# Mutating a nanobody against a Clostridiaceae Se/S carrier-like protein

The target is a putative Se/S carrier protein-like domain-containing protein from Clostridiaceae.

Target sequence: MDIYYVITFQNTHGAISGESILKNNNIKVEIMPTPTVITKSCGISIKIETEFIEQVKSLVEKGELVIKNIYEKSGTGYKTYTI

Starting nanobody, numbered sequentially along the chain: QVQLQESGGGLVQAGGSLRLSCAASGRFSSISFMGWYRQAPGKERELVATILGSGSLIYADSVRGRFTIARDNAKNTVYLQMNSLNPEDTAVYYCNAGFLLAETGEYKEYWGQGTQVTVSS

The predicted pose of the binder on its target:
Amino acid sequence: MDIYYVITFQNTHGAISGESILKNNNIKVEIMPTPTVITKSCGISIKIETEFIEQVKSLVEKGELVIKNIYEKSGTGYKTYTI
Amino acid sequence: QVQLQESGGGLVQAGGSLRLSCAASGRFSSISFMGWYRQAPGKERELVATILGSGSLIYADSVRGRFTIARDNAKNTVYLQMNSLNPEDTAVYYCNAGFLLAETGEYKEYWGQGTQVTVSS
Repeated sequence: MDIYYVITFQNTHGAISGESILKNNNIKVEIMPTPTVITKSCGISIKIETEFIEQVKSLVEKGELVIKNIYEKSGTGYKTYTI
Repeated sequence: QVQLQESGGGLVQAGGSLRLSCAASGRFSSISFMGWYRQAPGKERELVATILGSGSLIYADSVRGRFTIARDNAKNTVYLQMNSLNPEDTAVYYCNAGFLLAETGEYKEYWGQGTQVTVSS
């Protein structure tokens, strides 16, 4: 069972800016439509693999990456990842 | 400022096609993205398709293979070609776009007023 993370943003500009920041930090990203179960976010999200989650968390804590939420996807669905 | 003008909506029979247009006008330096959302009665607004400034295309799973988004850069216009329409596609379709404003250097996101698409069986 593969676990991955979905980063959500307040608006589309945030997602586009976040993609650039993540790529500049050599983090593999996949832009995707926001899962329909996740409400109150813009329609564009970023998927990242588990190997990058700690680096992403660090970028958010430093204020270098601005996001709305991070969700962990597993076989049981989505749950909020604590930052 | 920037204005978005949608057109091309209407009533169509199931299996039919429609082409929506959204033209941007105003003072801006660049287009960050242009795309479409839709909202059916009693439902939340959902992404349909977006084209990013990079050229990357994003489609909702529900429309992949049936809808095509394209942009005419010379006219700052985005099109949504909708084929094989079914009643579940009935909704108000909103143009949504983001721009770097020439006057302020800020990024701003804009919404059109919406155009009704109704698909009858």

All structures and changes in binding described here were predicted by computation, and none was checked by experiment.

## Mutant 1: S32N, S56T

With S32N in CDR1 and S56T in CDR2, predicted binding was stronger. S32 had only grazed target I16, whereas the longer asparagine formed a hydrogen bond with target H13. Position 56 went from no lasting contact to a light touch on target I31. The hydrogen bond seemed the likelier source of the gain, though neither mutation was tried alone. Both were carried forward.

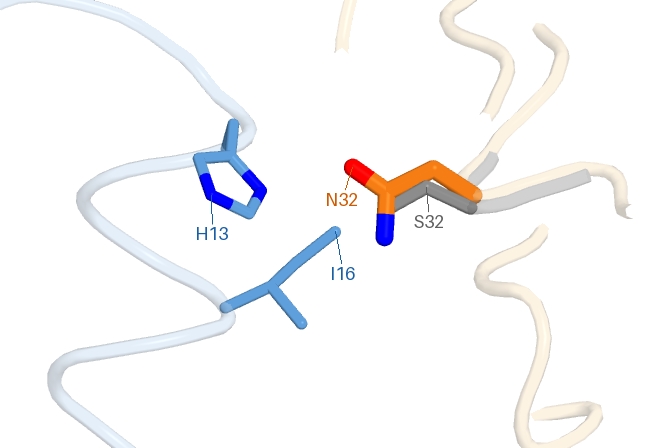
S32N near target H13 and I16, with the old side chain gray, the new one orange and target residues blue. In every panel, a dashed line is a polar contact in that particular model; the text counts only contacts that most of the models share.

## Mutant 2: F33A, I58L

F33A in CDR1 and I58L in CDR2 were expected to hurt badly and were discarded. The F33 ring had covered target T12 and I16, but alanine hardly reached T12. L58 kept the contacts with target I31, P33 and I44 and added M32. Elsewhere, nanobody L52 left target I16, and nanobody E109 lost its hydrogen bonds to the target backbone. Removing the ring may have loosened the nanobody's hold on the target helix.

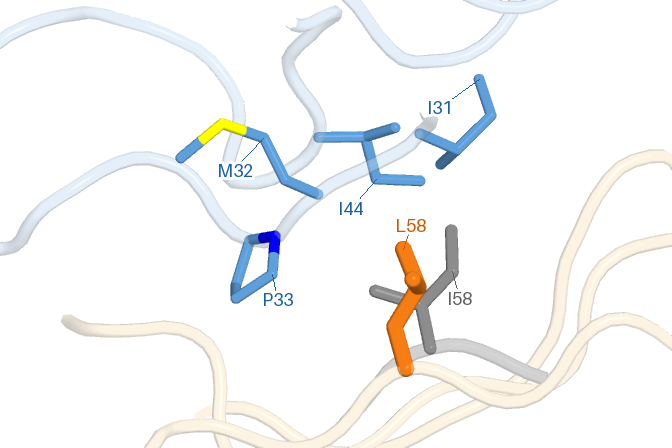
I58L beside target I31, M32, P33 and I44.

## Mutant 3: L52F, Y59L, Y107V

Predicted binding became far weaker with L52F and Y59L in CDR2 and Y107V in CDR3, so these were dropped. The original residues had met target I16, the edge of P33, and H13, respectively. The mutant could not be placed reliably on the target, leaving no new contacts to interpret. One possibility was that phenylalanine fitted less well against I16 than leucine had.

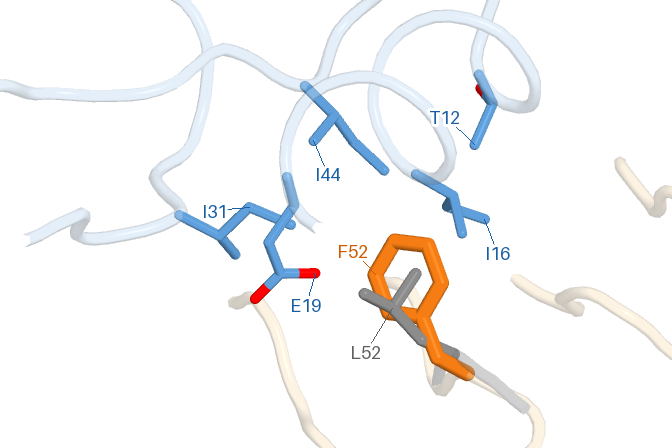
L52F overlaid on the earlier pose, with target T12, I16, E19, I31 and I44.

## Mutant 4: T50S, Y107F

The pairing of T50S in CDR2 with Y107F in CDR3 was expected to hurt severely and was not kept. T50 had rested against target I44, and Y107 against target H13. The mutations removed only a methyl and a hydroxyl, yet no dependable pose emerged. The threonine methyl may have mattered beside the nonpolar I44, but its effect could not be separated.

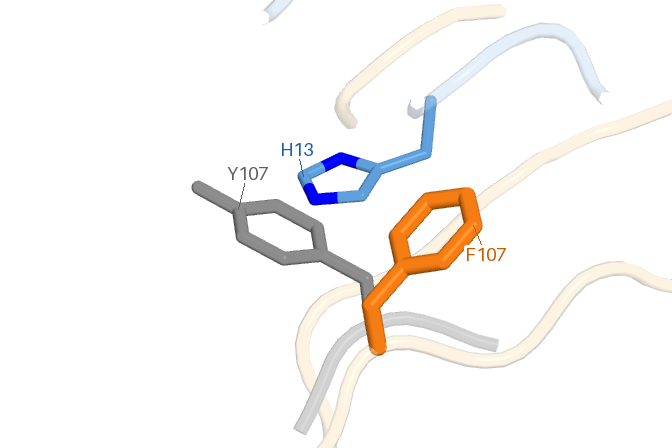
Y107F overlaid on the earlier pose, next to target H13.

## Mutant 5: T56E, Y59I, E109T

T56E and Y59I in CDR2, together with E109T in CDR3, gave weaker predicted binding and were set aside. The nanobody adopted a different pose. E109 had hydrogen-bonded to the backbone of target T12 and H13, while the shorter threonine lay against target I44. I59 lost the tyrosine's faint contact with target P33. E56, replacing a light touch on target I31, formed a salt bridge with target K47 but also approached target E30 and E49, whose negative charges may have offset it.

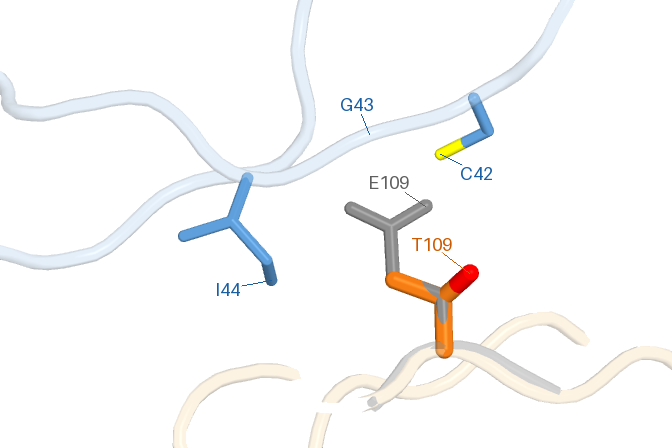
E109T near target C42, G43 and I44, with the old nanobody overlaid on the new pose.

## Mutant 6: T50V, Y59W, E109Y

Combining T50V and Y59W in CDR2 with E109Y in CDR3 left predicted binding much weaker, and the mutant was abandoned. Its placement was uncertain. Valine could in principle suit target I44, which T50 had touched, but tryptophan added bulk near target P33. Tyrosine also removed the carboxylate that had engaged the backbone of target T12 and H13.

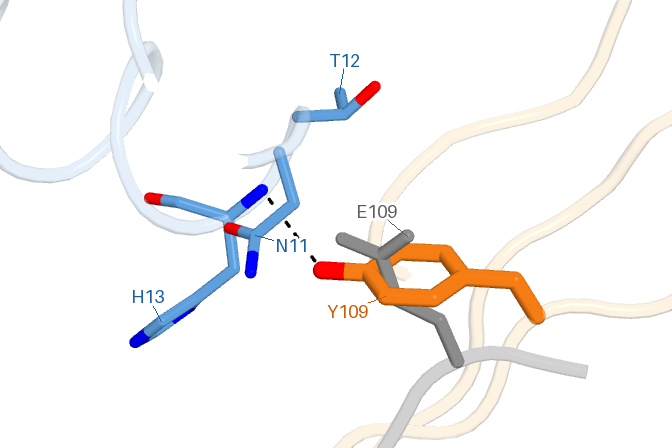
E109Y with target N11, T12 and H13.

## Mutant 7: L52P, N96Y, E109L

L52P in CDR2, with N96Y and E109L in CDR3, was expected to do great harm. No trustworthy complex was obtained, and none was retained. Proline could have distorted the backbone where L52 met target I16, and tyrosine was much larger than the asparagine that had skimmed target T12. A leucine side chain could not make the hydrogen bonds of nanobody E109.

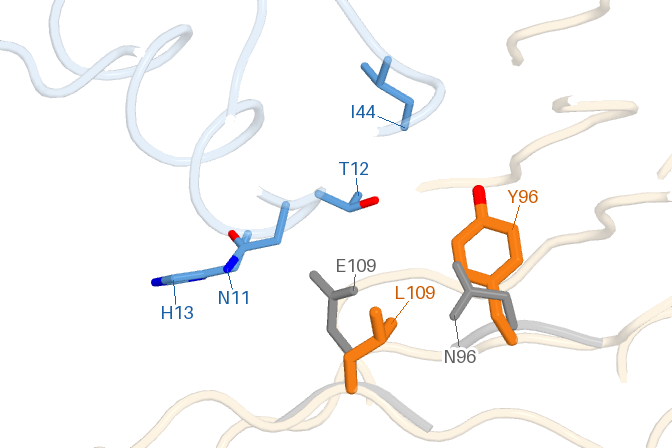
E109L and N96Y overlaid on the earlier pose, with target N11, T12, H13 and I44.

## Mutant 8: Y107H, E109Y

For the CDR3 mutations Y107H and E109Y, predicted binding was far weaker, so both were discarded. The pose changed. Position 107 moved from target H13 to I16 and hydrogen-bonded with target E19. Position 109 gave up the backbone of target T12 and H13 to lie against G43 and I44. These new contacts apparently did not make up for the original arrangement.

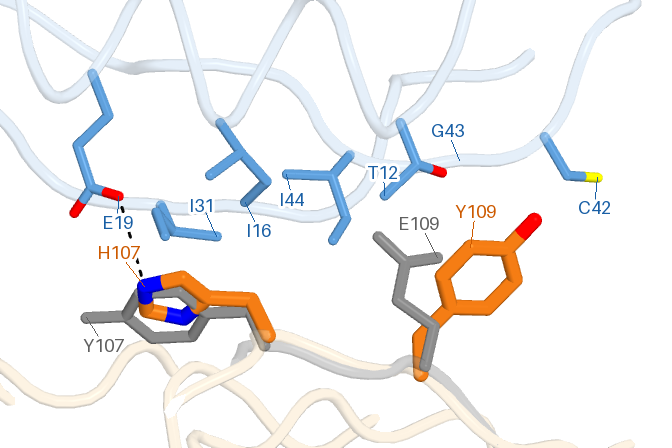
E109Y and Y107H near target I16, E19, G43 and I44, with the old nanobody overlaid on the new pose.

## Mutant 9: I58F, Y59V

The adjacent CDR2 mutations I58F and Y59V were expected to hurt greatly and went no further. I58 had nestled among target I31, P33 and I44, with Y59 at the fringe of P33. The mutant had no credible pose. A rigid ring at 58 may have suited this nonpolar patch poorly, although losing the tyrosine could also have been responsible.

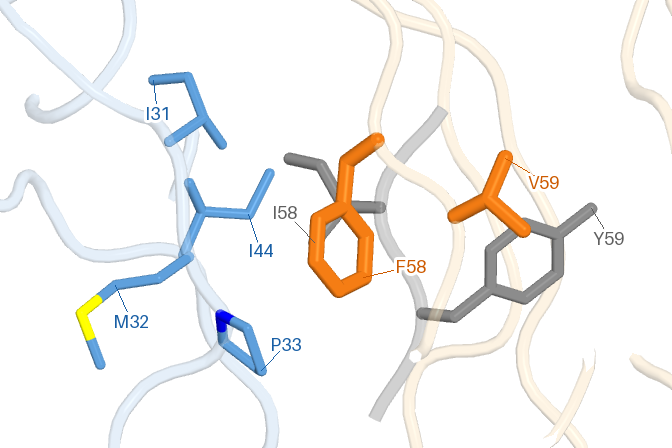
I58F and Y59V with target I31, M32, P33 and I44.

## Mutant 10: Y59F, E109R

Predicted binding weakened with Y59F in CDR2 and E109R in CDR3, and neither was kept. F59 no longer brushed target P33. Reversing the charge at 109 came with a different pose, in which arginine lay along target P33, C42, G43 and I44 and hydrogen-bonded to the G43 backbone. Arginine donates hydrogen bonds where glutamate accepts them, which may explain why it did not take over the site at target T12 and H13.

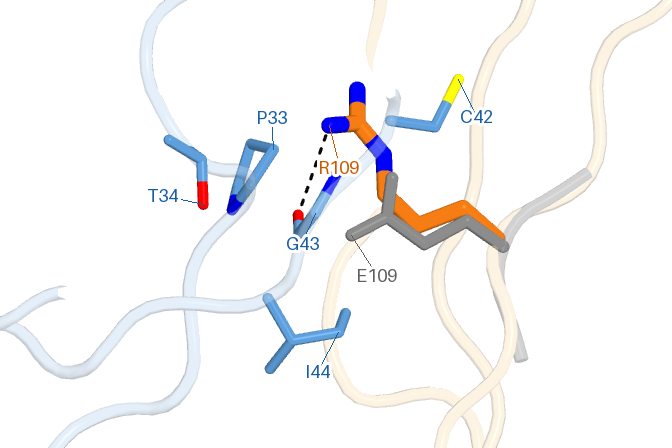
E109R near target P33, T34, C42, G43 and I44, with the old nanobody overlaid on the new pose.

## Mutant 11: L52K, I58V, Y59V

L52K, I58V and Y59V, all in CDR2, made predicted binding much weaker and were rejected. The complex could not be modelled with confidence. Lysine introduced a charge where leucine had met the nonpolar target I16, a plausible cost. The valines shortened side chains that had faced target P33 and its surroundings, with unknown individual effects.

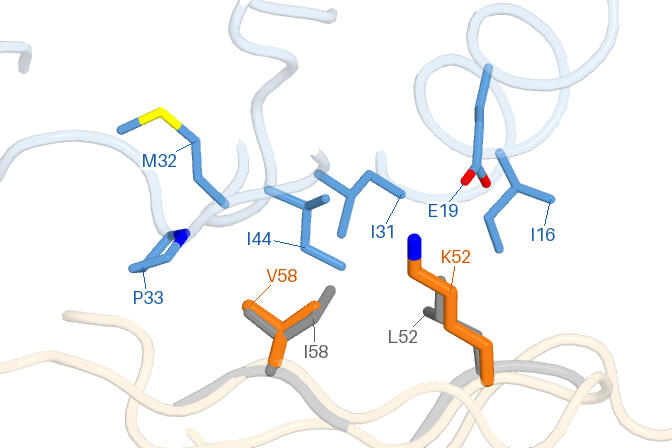
L52K and I58V overlaid on the earlier pose, with target I16, E19, I31, M32, P33 and I44.

## Mutant 12: F33I, I58V

Together, F33I in CDR1 and I58V in CDR2 were expected to hurt substantially, and the pair was dropped. No reliable pose showed how V58 met the patch around target P33. Isoleucine kept position 33 hydrophobic but lacked the flat ring that had spanned target T12 and I16. As with alanine, the missing ring was a reasonable suspect.

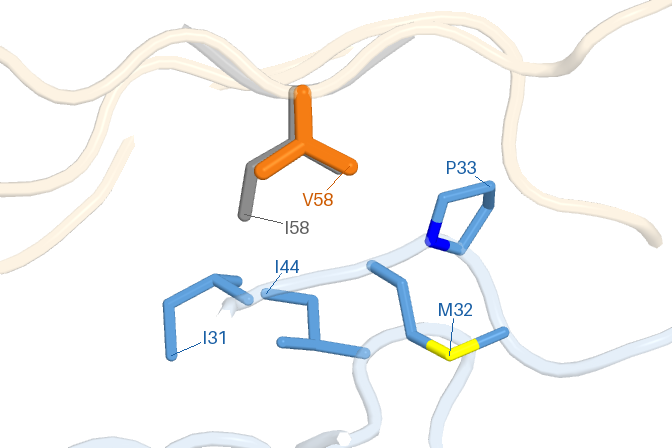
I58V beside target I31, M32, P33 and I44.

## Mutant 13: N32I, I58M

N32I in CDR1 and I58M in CDR2 brought far weaker predicted binding, leaving the best design so far unchanged. The pose was unresolved. Isoleucine could not supply the hydrogen bond from nanobody N32 to target H13, and methionine put a longer, more flexible chain where I58 had met target I31, P33 and I44. Either might have contributed.

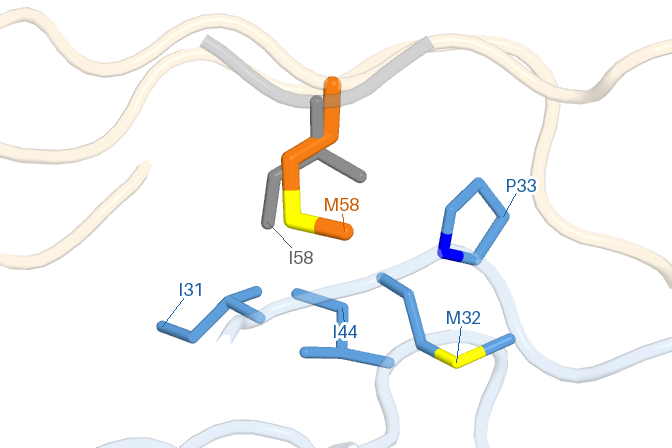
I58M beside target I31, M32, P33 and I44.

## Mutant 14: I58V, Y107A, K108A

I58V in CDR2, with Y107A and K108A in CDR3, was expected to help, and this became the best design so far. V58 held target P33 and I44 but let go of I31. A107 still contacted target H13, and A108 brushed it, whereas K108 had made no lasting contact. Nanobody N32, F33 and E109 also gained close contact with H13, suggesting that a trimmer CDR3 let the histidine settle in. Valine at 58 was evidently tolerable here, so its partners may have accounted for the losses in mutants 11 and 12.

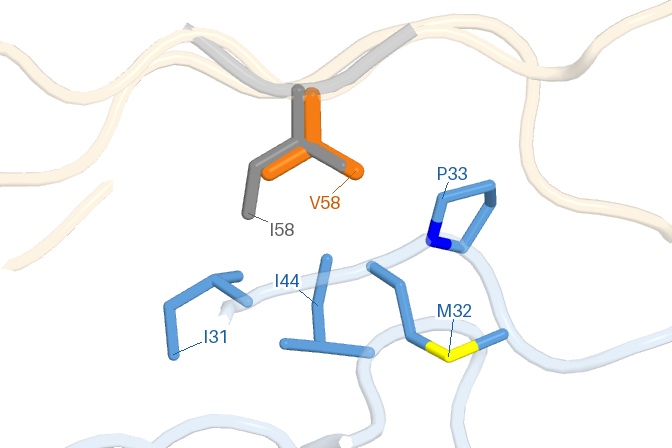
I58V with target I31, M32, P33 and I44.

## Mutant 15: L52Y, Y59L

With the CDR2 mutations L52Y and Y59L, predicted binding was much weaker, and both were discarded. No convincing pose was found. Like phenylalanine, proline and lysine, tyrosine may have matched target I16 less well than leucine did. However, this mutant also replaced nanobody Y59 at the rim of target P33, so the cause stayed ambiguous.

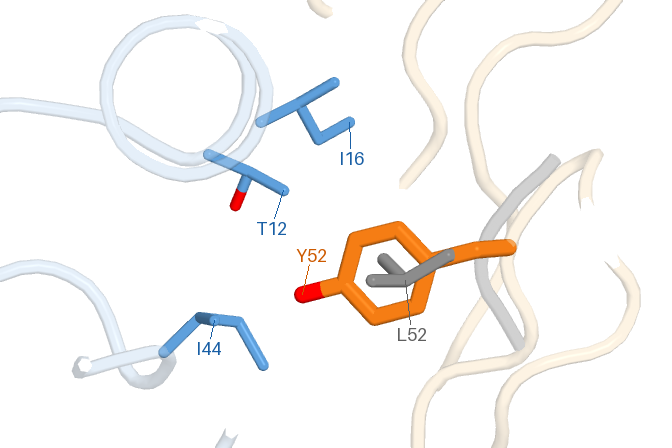
L52Y overlaid on the earlier pose, with target T12, I16 and I44.

## Mutant 16: N32Y, V58I, A108E

N32Y in CDR1, V58I in CDR2 and A108E in CDR3 were expected to hurt heavily and were not adopted. The placement was again unreliable. V58I merely restored a residue that had earlier fitted against target P33 and I44. Suspicion therefore fell more on the other mutations, which added bulk around target H13 and removed the asparagine that hydrogen-bonded to it.

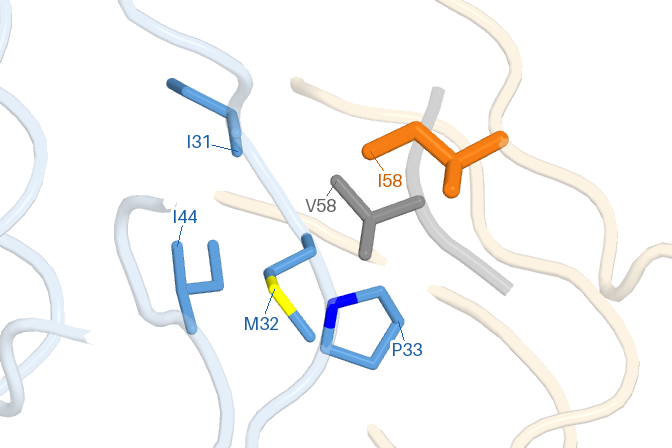
V58I beside target I31, M32, P33 and I44.

## Mutant 17: L57R, A107N

L57R in CDR2 and A107N in CDR3 yielded stronger predicted binding, and both were carried forward. Neither leucine nor arginine at 57 held a steady target contact, while N107 lay against target H13 as alanine had. Nanobody V58 gained target M32, but nanobody E109 lost its contacts with target N11 and T12, including the T12 backbone hydrogen bond. These shifts did not clearly explain the gain.

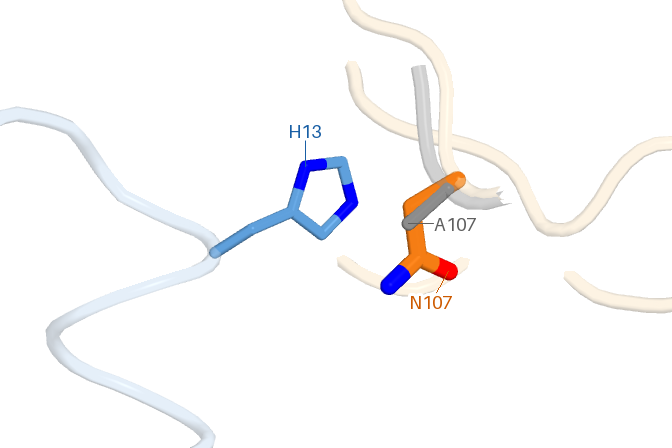
A107N next to target H13.

## Mutant 18: G98S, F99V, A108S

The CDR3 mutations G98S, F99V and A108S left predicted binding far weaker and were dropped. All the original residues had lightly touched target H13, but afterwards only position 98 did. Nanobody N32 lost its hydrogen bond and close contact with H13, and framework L47 left target P33. Residues with little direct contact may thus have been supporting the shape of the binding surface.

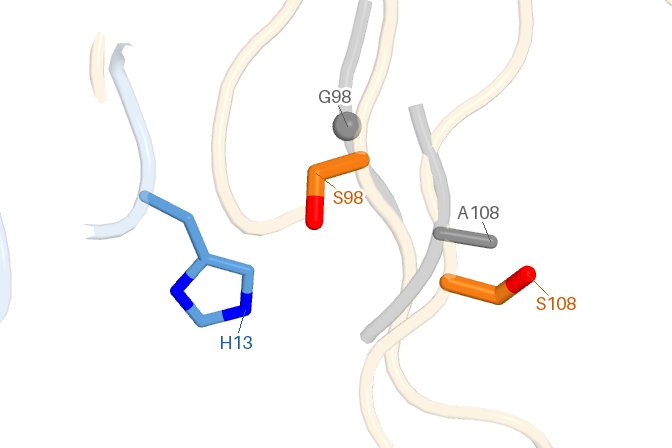
G98S and A108S near target H13.

## The final design and what the target wants

The best design overall was mutant 17, carrying S32N, S56T, L57R, I58V, Y107N and K108A relative to the start. Its predicted binding was far stronger than the starting nanobody's, and its interface was modelled with confidence.

Final sequence: QVQLQESGGGLVQAGGSLRLSCAASGRFSSINFMGWYRQAPGKERELVATILGSGTRVYADSVRGRFTIARDNAKNTVYLQMNSLNPEDTAVYYCNAGFLLAETGENAEYWGQGTQVTVSS

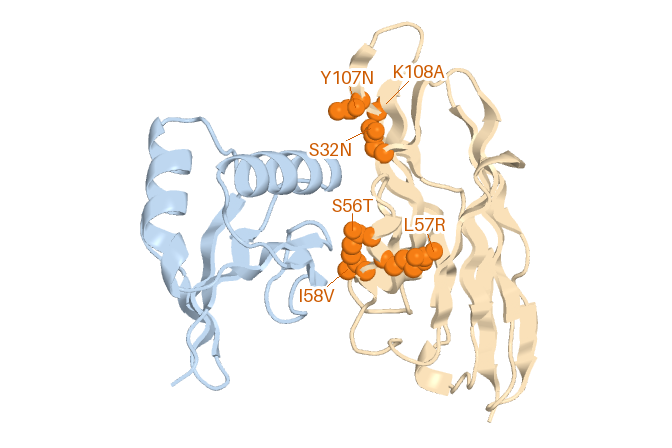
The final complex, with the target pale blue, the nanobody pale orange and side chains that differ from the start as orange spheres.

On the target helix, the predictions favored a hydrogen-bonding asparagine at nanobody position 32 for H13, an aromatic F33 across T12, H13 and I16, and an aliphatic L52 against I16. Small residues at nanobody 107 and 108, such as asparagine and alanine, appeared to suit the space around H13.

On the target's strands and nearby loop, they favored a compact, branched V58 against I31, M32, P33 and I44, with nanobody T50 also meeting I44. The framework took part too: Y37 hydrogen-bonded to the backbone of target G43, and L47 rested against target P33 and G43.

The predictions argued against removing the nanobody's F33 ring, replacing N32 or L52, putting a larger side chain at 58, or disturbing G98 and F99. Every mutant that replaced T50, Y59 or E109 also had weaker predicted binding, although Y59 and E109 were not among the main final contacts. Because mutations always came in groups, these preferences remained inferences about individual positions.